Researcher: The target is an Immunity protein 35 domain-containing protein from Flavobacteriales: MLTDQEMLAIAERYLKSRAEHFGGSDIEVVILTDLTIKKPYGNIYDYQSKEYILTGDFNKSLVGNAPFLVEKKTGRVVGFGTADFLESYVEDYENGKMTPSLDLYWYPDEDRFDYK

The starting design is a 71-residue minibinder: GYIVIQFLYRNESGKRKSRRFILNLDVITPESIEKMLEQAEELEEKHGGTMSEEQKEQLKAFIEFLKELLQ

Structure prediction before any mutation:
């Protein structure tokens, strides 16, 4: 079982890997620890542009970022979507009903995005 | 702390989308509140017709909240 500190470290590596793999913006991001949702199965992290958070300059804000889960048992990351409320994706995960996507999961030991 | 507000709508292609606003009231500036208000009003104008009545009311309330922050 991973500690909160270990899951947070995985979350930070995930965001760096996601930026590298998908060629997103050059915007530096920060995890918003006040928004972390702790569940028995893992922690759900949210993030935003570091510049927006530090300065309040809304022009620097991200609009397409989605929260993600780091699983406590394995460190596997589950990416939530942007087509519904966060609560709906959390419910789908808990009921085993996640919709497959090419980057649904990230495996930290392999630095690998996968649908399963 | 943070205020997080989410709105569900359909884009021009008919696909479901969510728009999330994250506010850190400790550091956000009047200029950025004005920009956020512009984006909230644009969301209402362009996509408000695709929202549920509950979502429309929540968006109106959010717009009024931003206006109150500007006084």
């Amino acid at each position: 079982m991973l500690t909160d500190q270990e899951m947070l470290a995985i979350a930070e590596r995930y965001l760096k890997s996601r930026a590298e793999h998908f060629g997103g913006s050059d915007i530096e991001v920060v995890i918003l620890t006040d928004l972390t949702i702790k569940k028995p199965y893992g922690n759900i992290y949210d993030y935003q542009s570091k510049e927006y958070i530090l300065t309040g300059d809304f022009n620097k804000s991200l609009v397409g970022n989605a929260p993600f889960l780091v699983e406590k048992k394995t460190g596997r990351v589950v990416g939530f979507g942007t087509a519904d409320f966060l609560e709906s994706y959390v419910e789908d995960y808990e009921n085993g009903k996640m919709t497959p996507s090419l980057d649904l999961y990230w495996y930290p030991d392999e630095d690998r995005f996968d649908y399963k | 702390g943070y205020i997080v507000i989410q709105f569900l709508y359909r884009n021009e292609s008919g696909k479901r989308k969510s728009r999330r606003f994250i506010l850190n009231l400790d550091v956000i500036t009047p200029e950025s509140i004005e920009k956020m208000l512009e984006q909230a009003e644009e969301l209402e104008e362009k996509h408000g017709g695709t929202m549920s009545e509950e979502q429309k009311e929540q968006l109106k309330a959010f717009i009024e909240f931003l206006k109150e922050l500007l006084q």

Where do they meet?

Modeller: The binder's first two strands lie across a hydrophobic patch at target L32 and L35, the acidic D46, and the T82–F85 loop. Its first helix covers target F58. All structures and binding outcomes here come from computation, not measurement.

Researcher: The start is our first template. What does R16H+S18K do? On strand 2, R16 forms a salt bridge with target D84, and S18 hydrogen-bonds to target T82.

Modeller: Predicted binding is weaker, with no reliable placement of the binder. Histidine may lose the salt bridge, or lysine may crowd the loop.

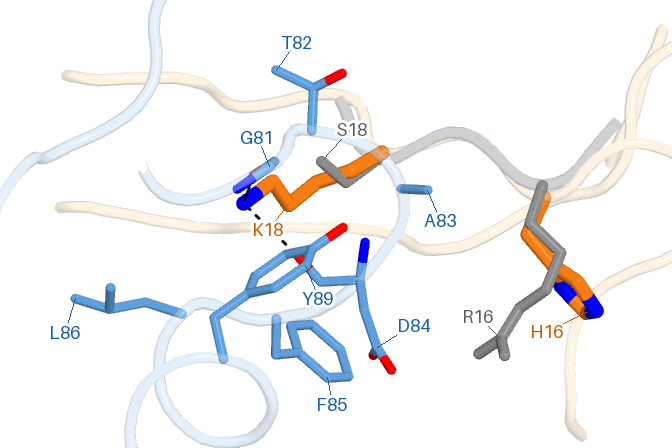
R16H+S18K near target T82 and D84, with old side chains gray, new ones orange and target residues blue. These views use one predicted model apiece and draw its polar contacts as dashes; the description keeps to bonds found in a majority of the models.

Researcher: And Y2N+S32R? Y2 on strand 1 touches target L32, D34, L35 and I53, while S32 on helix 1 bonds to the backbone of target G56 and F58.

Modeller: It is a poorer predicted binder, and its pose is uncertain. Lost hydrophobic cover or arginine's bulk could be responsible.

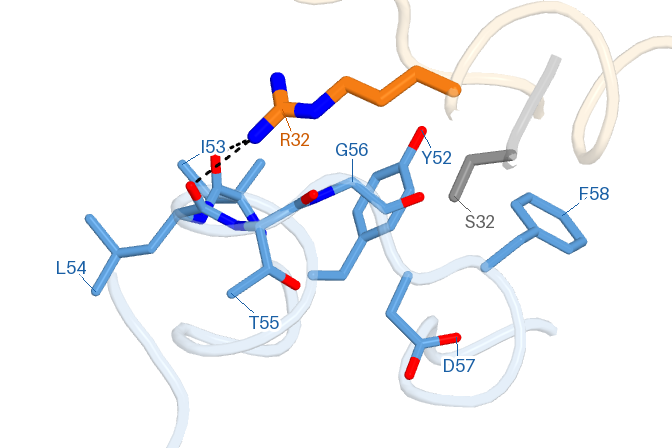
S32R beside target G56, D57 and F58.

Researcher: In I22V+M36Y, strand residue I22 starts against target L32 and Y52, and helix residue M36 against target F58.

Modeller: That gives a large predicted loss. No dependable complex emerges, so neither mutation can be singled out.

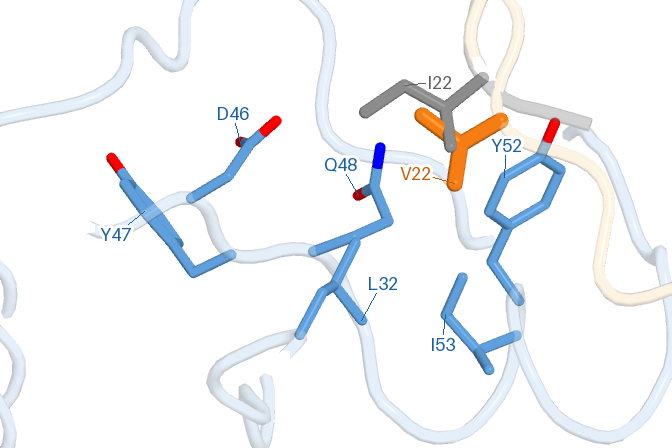
I22V near target L32 and Y52.

Researcher: What about Y2W+F21V? Y2 covers the hydrophobic patch, and F21 on strand 2 meets target F58.

Modeller: Predicted binding is about the same, so the template stays. W2 keeps the patch and hydrogen-bonds to target D34, perhaps offsetting V21's lost contact.

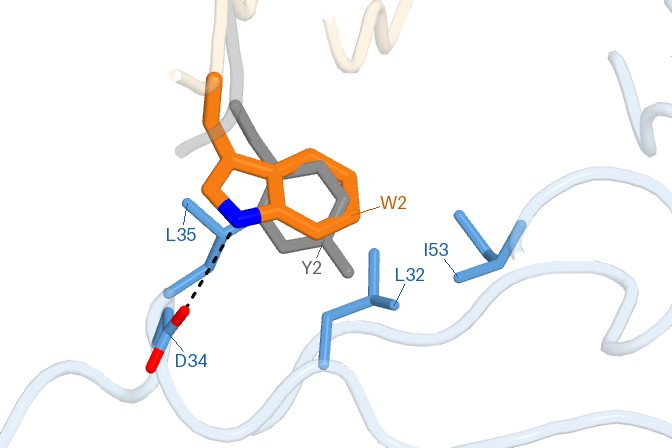
Y2W among target L32, D34, L35 and I53.

Researcher: Q55 on helix 2 only grazes target F85. What happens with Q55L?

Modeller: The modelled interaction hardly changes. Leucine rests against F85, but that contact apparently adds little.

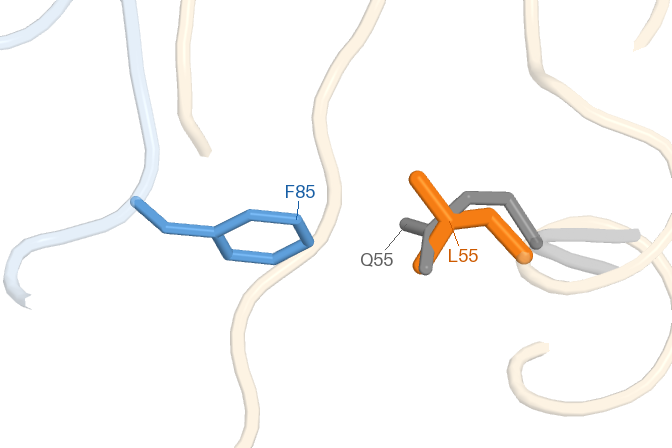
Q55L beside target F85.

Researcher: And F21V+Q55A, shortening those neighbours of target F58 and F85?

Modeller: This variant is expected to be a weaker binder, with no clear pose. F21V is tolerated alongside Y2W, so either tryptophan compensates there or Q55A adds a cost here.

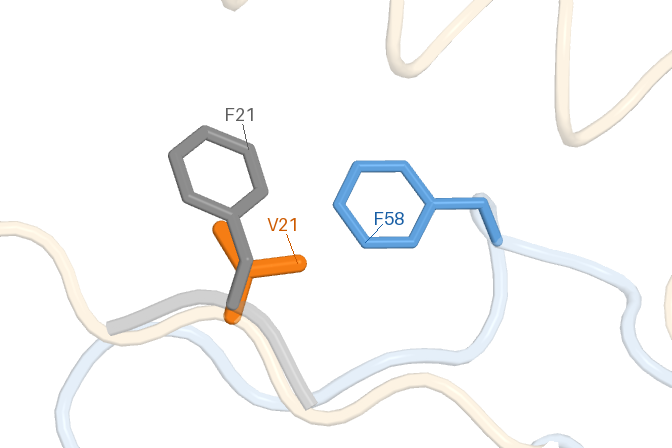
F21V beside target F58.

Researcher: Take S18G+K35Q. S18 bonds to target T82, and K35 on helix 1 lies against target F58 and N59.

Modeller: Predicted binding is stronger, and this becomes the template. G18 keeps the backbone pairing with T82, while Q35 adds hydrogen bonds to target D57 and the F58 backbone. Binder Q6 also switches its backbone partners from target L86 to T82 and D84. The new bonds plausibly help, but the credit can't be divided.

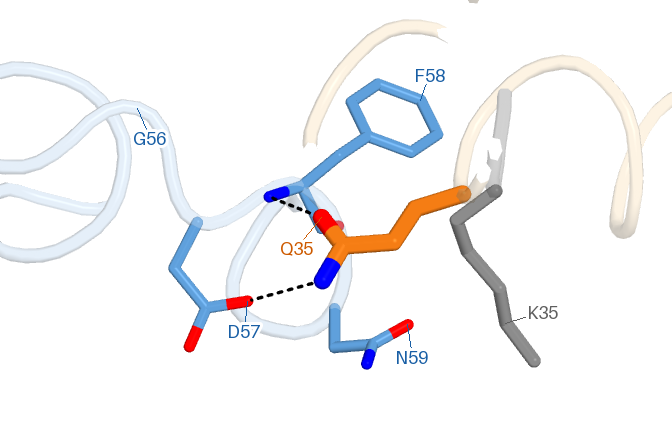
K35Q near target D57, F58 and N59.

Researcher: What of Q6K+K17A? Q6 on strand 1 holds those backbone groups and touches target F85, while K17 on strand 2 skims target T82 and A83.

Modeller: It is a predicted gain, and both mutations carry forward. K6 keeps the bonds and adds contact with target D84, while A17 stays peripheral. Lysine may suit the acidic neighbour, though its effect isn't isolated.

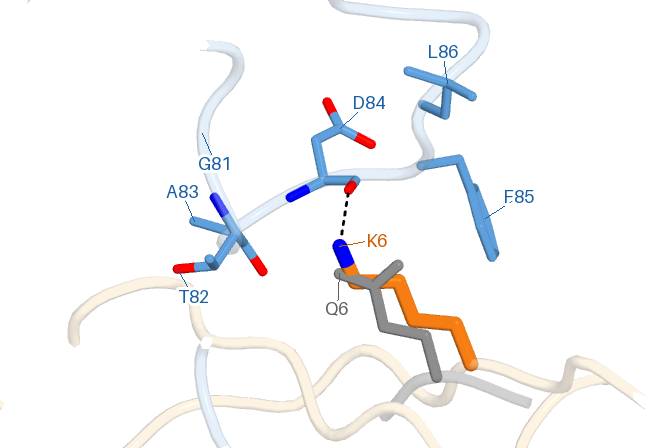
Q6K near target T82, D84 and F85.

Researcher: Next is I28W+S32D. Loop residue I28 brushes target G56, and S32 bonds to the backbone of target G56 and F58.

Modeller: The modelled interaction gets much weaker, with no trustworthy pose. Aspartate may sit badly near backbone carbonyls, or tryptophan may not fit.

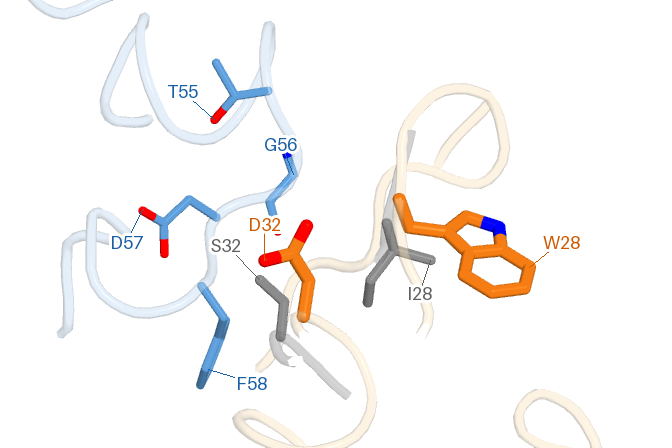
I28W+S32D near target G56, D57 and F58.

Researcher: And R20E+V27S? R20 on strand 2 pairs with target D46 and bonds to the N65 backbone. Loop residue V27 touches target T55 and G56.

Modeller: It is a far poorer predicted binder. E20 puts a negative charge beside D46, and S27 just grazes target I53. Repulsion is the likeliest cause, though lost loop packing may contribute.

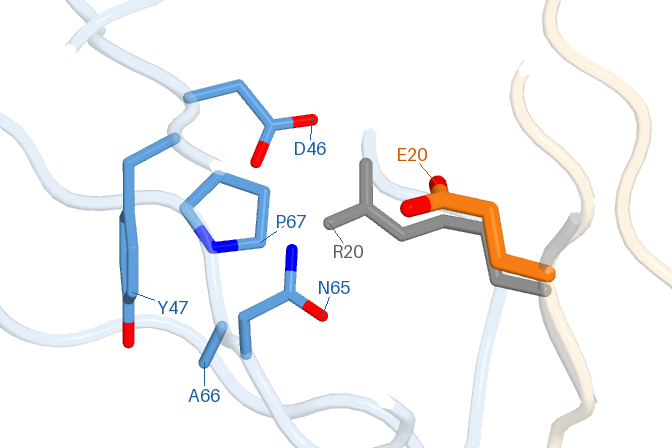
R20E near target D46 and N65.

Researcher: Y2L+K6Q changes the tyrosine on the hydrophobic patch and the lysine at target T82 and D84.

Modeller: Predicted binding holds level, and the template stays. L2 still covers target L32 and L35, and Q6 makes the same backbone bonds. Neither the ring nor the charge seems essential.

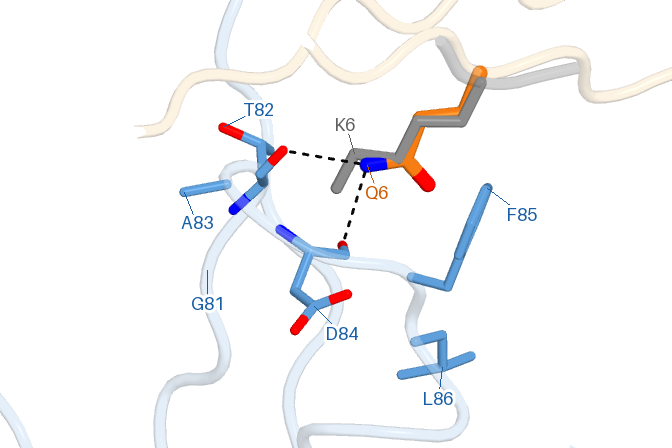
K6Q near target T82, D84 and F85.

Researcher: What does V27K do alone, replacing the valine against target T55 and G56?

Modeller: The modelled interaction gets stronger, so K27 joins the template. It lies against target L54 and bonds to its backbone, while binder R20 gains hydrogen bonds to target V63 and N65. Lysine's reach probably suits the carbonyl at that helix end.

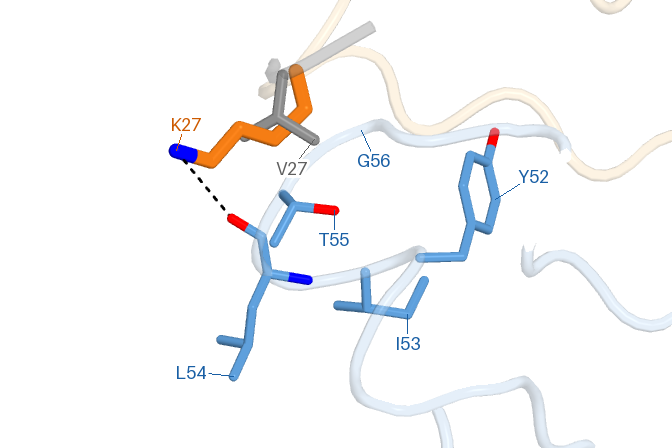
V27K near target L54, T55 and G56.

Researcher: And L23K+N24R on strand 2? L23 hardly meets target Y52, whereas N24 hydrogen-bonds to target Y52 and I53.

Modeller: Predicted binding is much weaker. Both new residues make only glancing contact, N24's bonds disappear, and binder I22 leaves target L32. This end of the strand seems to lose its seating.

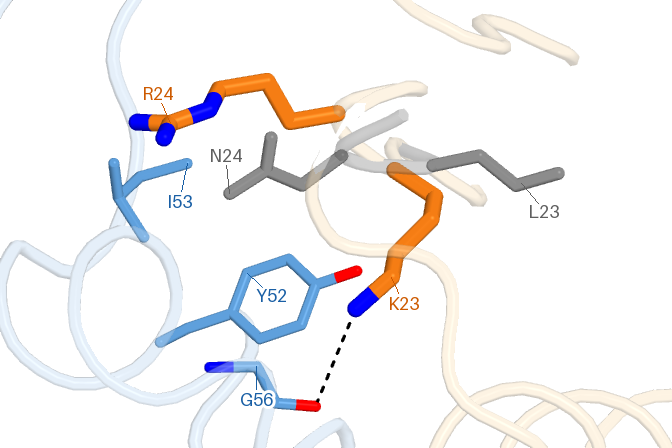
L23K+N24R near target Y52, I53 and G56.

Researcher: Consider R16K+Q39D. R16 now bonds to the target's A83 backbone as well as D84, and Q39 on helix 1 touches target F58.

Modeller: That is a predicted loss. K16 keeps the salt bridge and D39 still touches F58, but the A83 bond goes, as do binder R20's newest bonds. Arginine's branched head may matter, or the acidic target may disfavor aspartate.

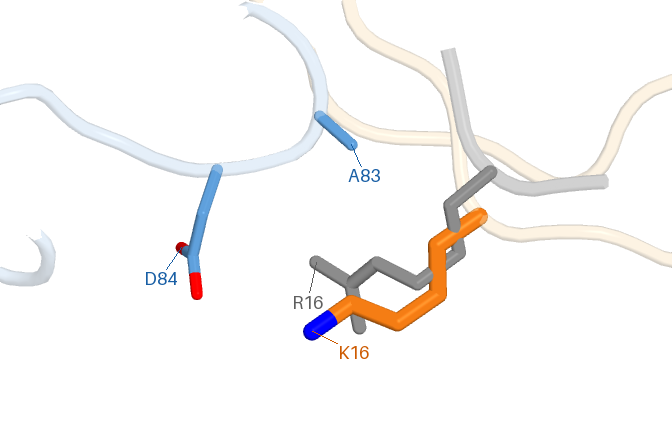
R16K beside target A83 and D84.

Researcher: What about I22F, where isoleucine touches target L32 and its backbone bonds to target Y52?

Modeller: It is expected to be a much weaker binder. F22 keeps those contacts and adds target L35, D46 and Q48, so contacts alone don't explain it. The ring may crowd the polar site around D46.

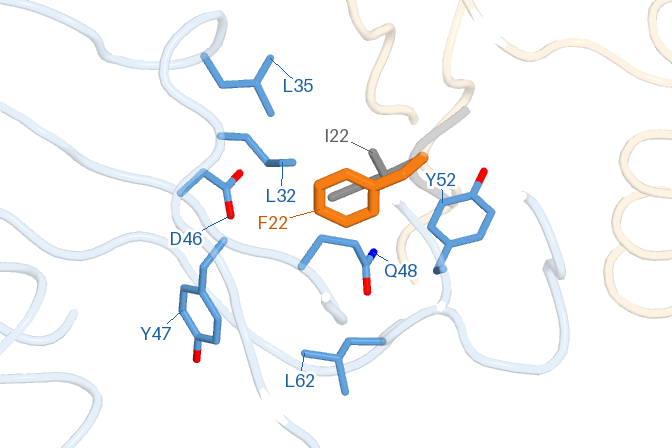
I22F among target L32, L35, D46 and Q48.

Researcher: And Q55F, at the glutamine skimming target F85?

Modeller: The modelled interaction gets weaker. The two rings meet, but binder K27 loses its packing against target L54. The added bulk may shift the binder.

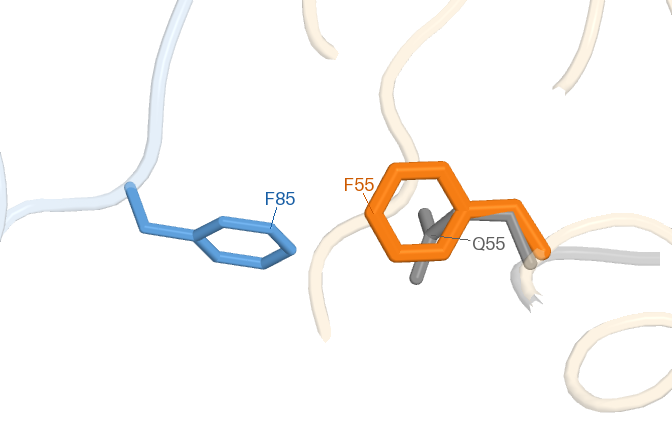
Q55F beside target F85.

Researcher: In L8I+I22V, L8 on strand 1 starts against target D84 and F85, and I22 against target L32.

Modeller: Predicted binding is essentially unchanged, and neither is kept. I8 preserves its contacts, and V22 leaves L32 but keeps its backbone bond to target Y52. Valine looks tolerable, which points to M36Y in the earlier pair.

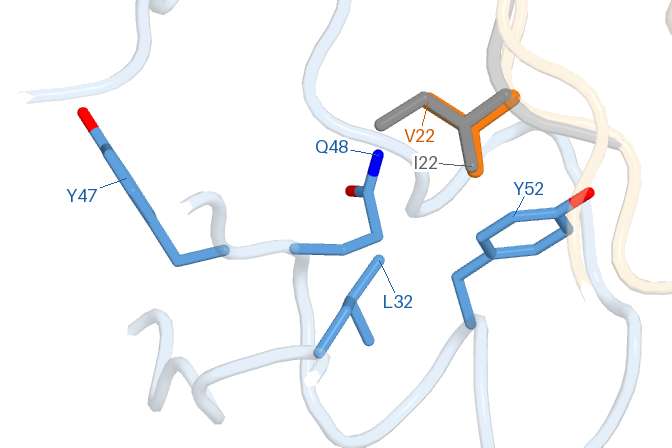
I22V near target L32, Q48 and Y52.

Researcher: And K6R+F21E? K6 holds the target's T82–F85 loop, and F21 lies on target F58.

Modeller: The predicted loss is large, and the binder has no well-defined placement. A charge beside F58 is plausibly costly, though arginine could also disturb the loop.

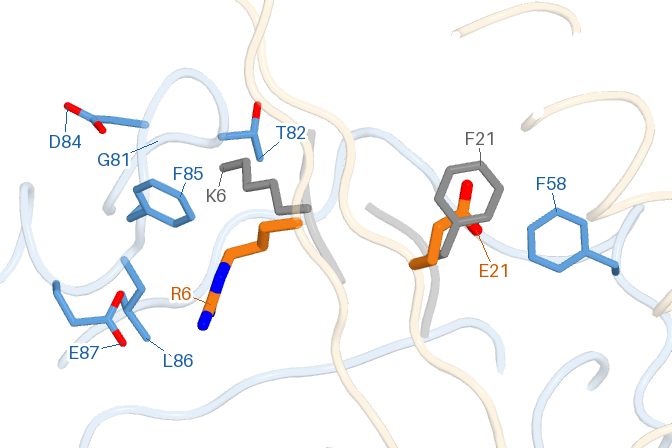
K6R+F21E with target F58, T82, D84 and F85.

Researcher: Which design comes out best?

Modeller: The one carrying Q6K+K17A+S18G+V27K+K35Q, a far better predicted binder than the start, with a confidently modelled interface: GYIVIKFLYRNESGKRAGRRFILNLDKITPESIEQMLEQAEELEEKHGGTMSEEQKEQLKAFIEFLKELLQ

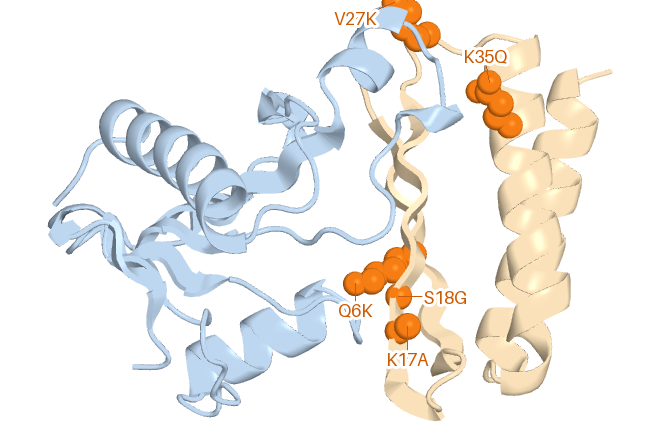
The final complex, with the target pale blue, the binder pale orange and side chains that differ from the start as orange spheres.

Researcher: So what does this target want from a binder?

Modeller: The predictions favor arginines at binder positions 16 and 20, facing target D84 and D46. They also favor hydrogen bonds to the target's backbone, from lysine or glutamine at 6, asparagine at 24, lysine at 27 and glutamine at 35. Small residues appear to suit 18 and 32.

Hydrophobic side chains at 2 and 4 cover the target's L32 and L35 patch, with a modest aliphatic residue at 22 alongside. Leucine or isoleucine at 8 meets target F85, and binder F21 and M36 flank target F58.

The predictions disfavor phenylalanine at 22 or 55, despite the added contacts. On the less certain evidence of paired mutations, they also argue against acids at 20, 21, 32 and 39, tyrosine at 36, and long basic residues at 23 and 24.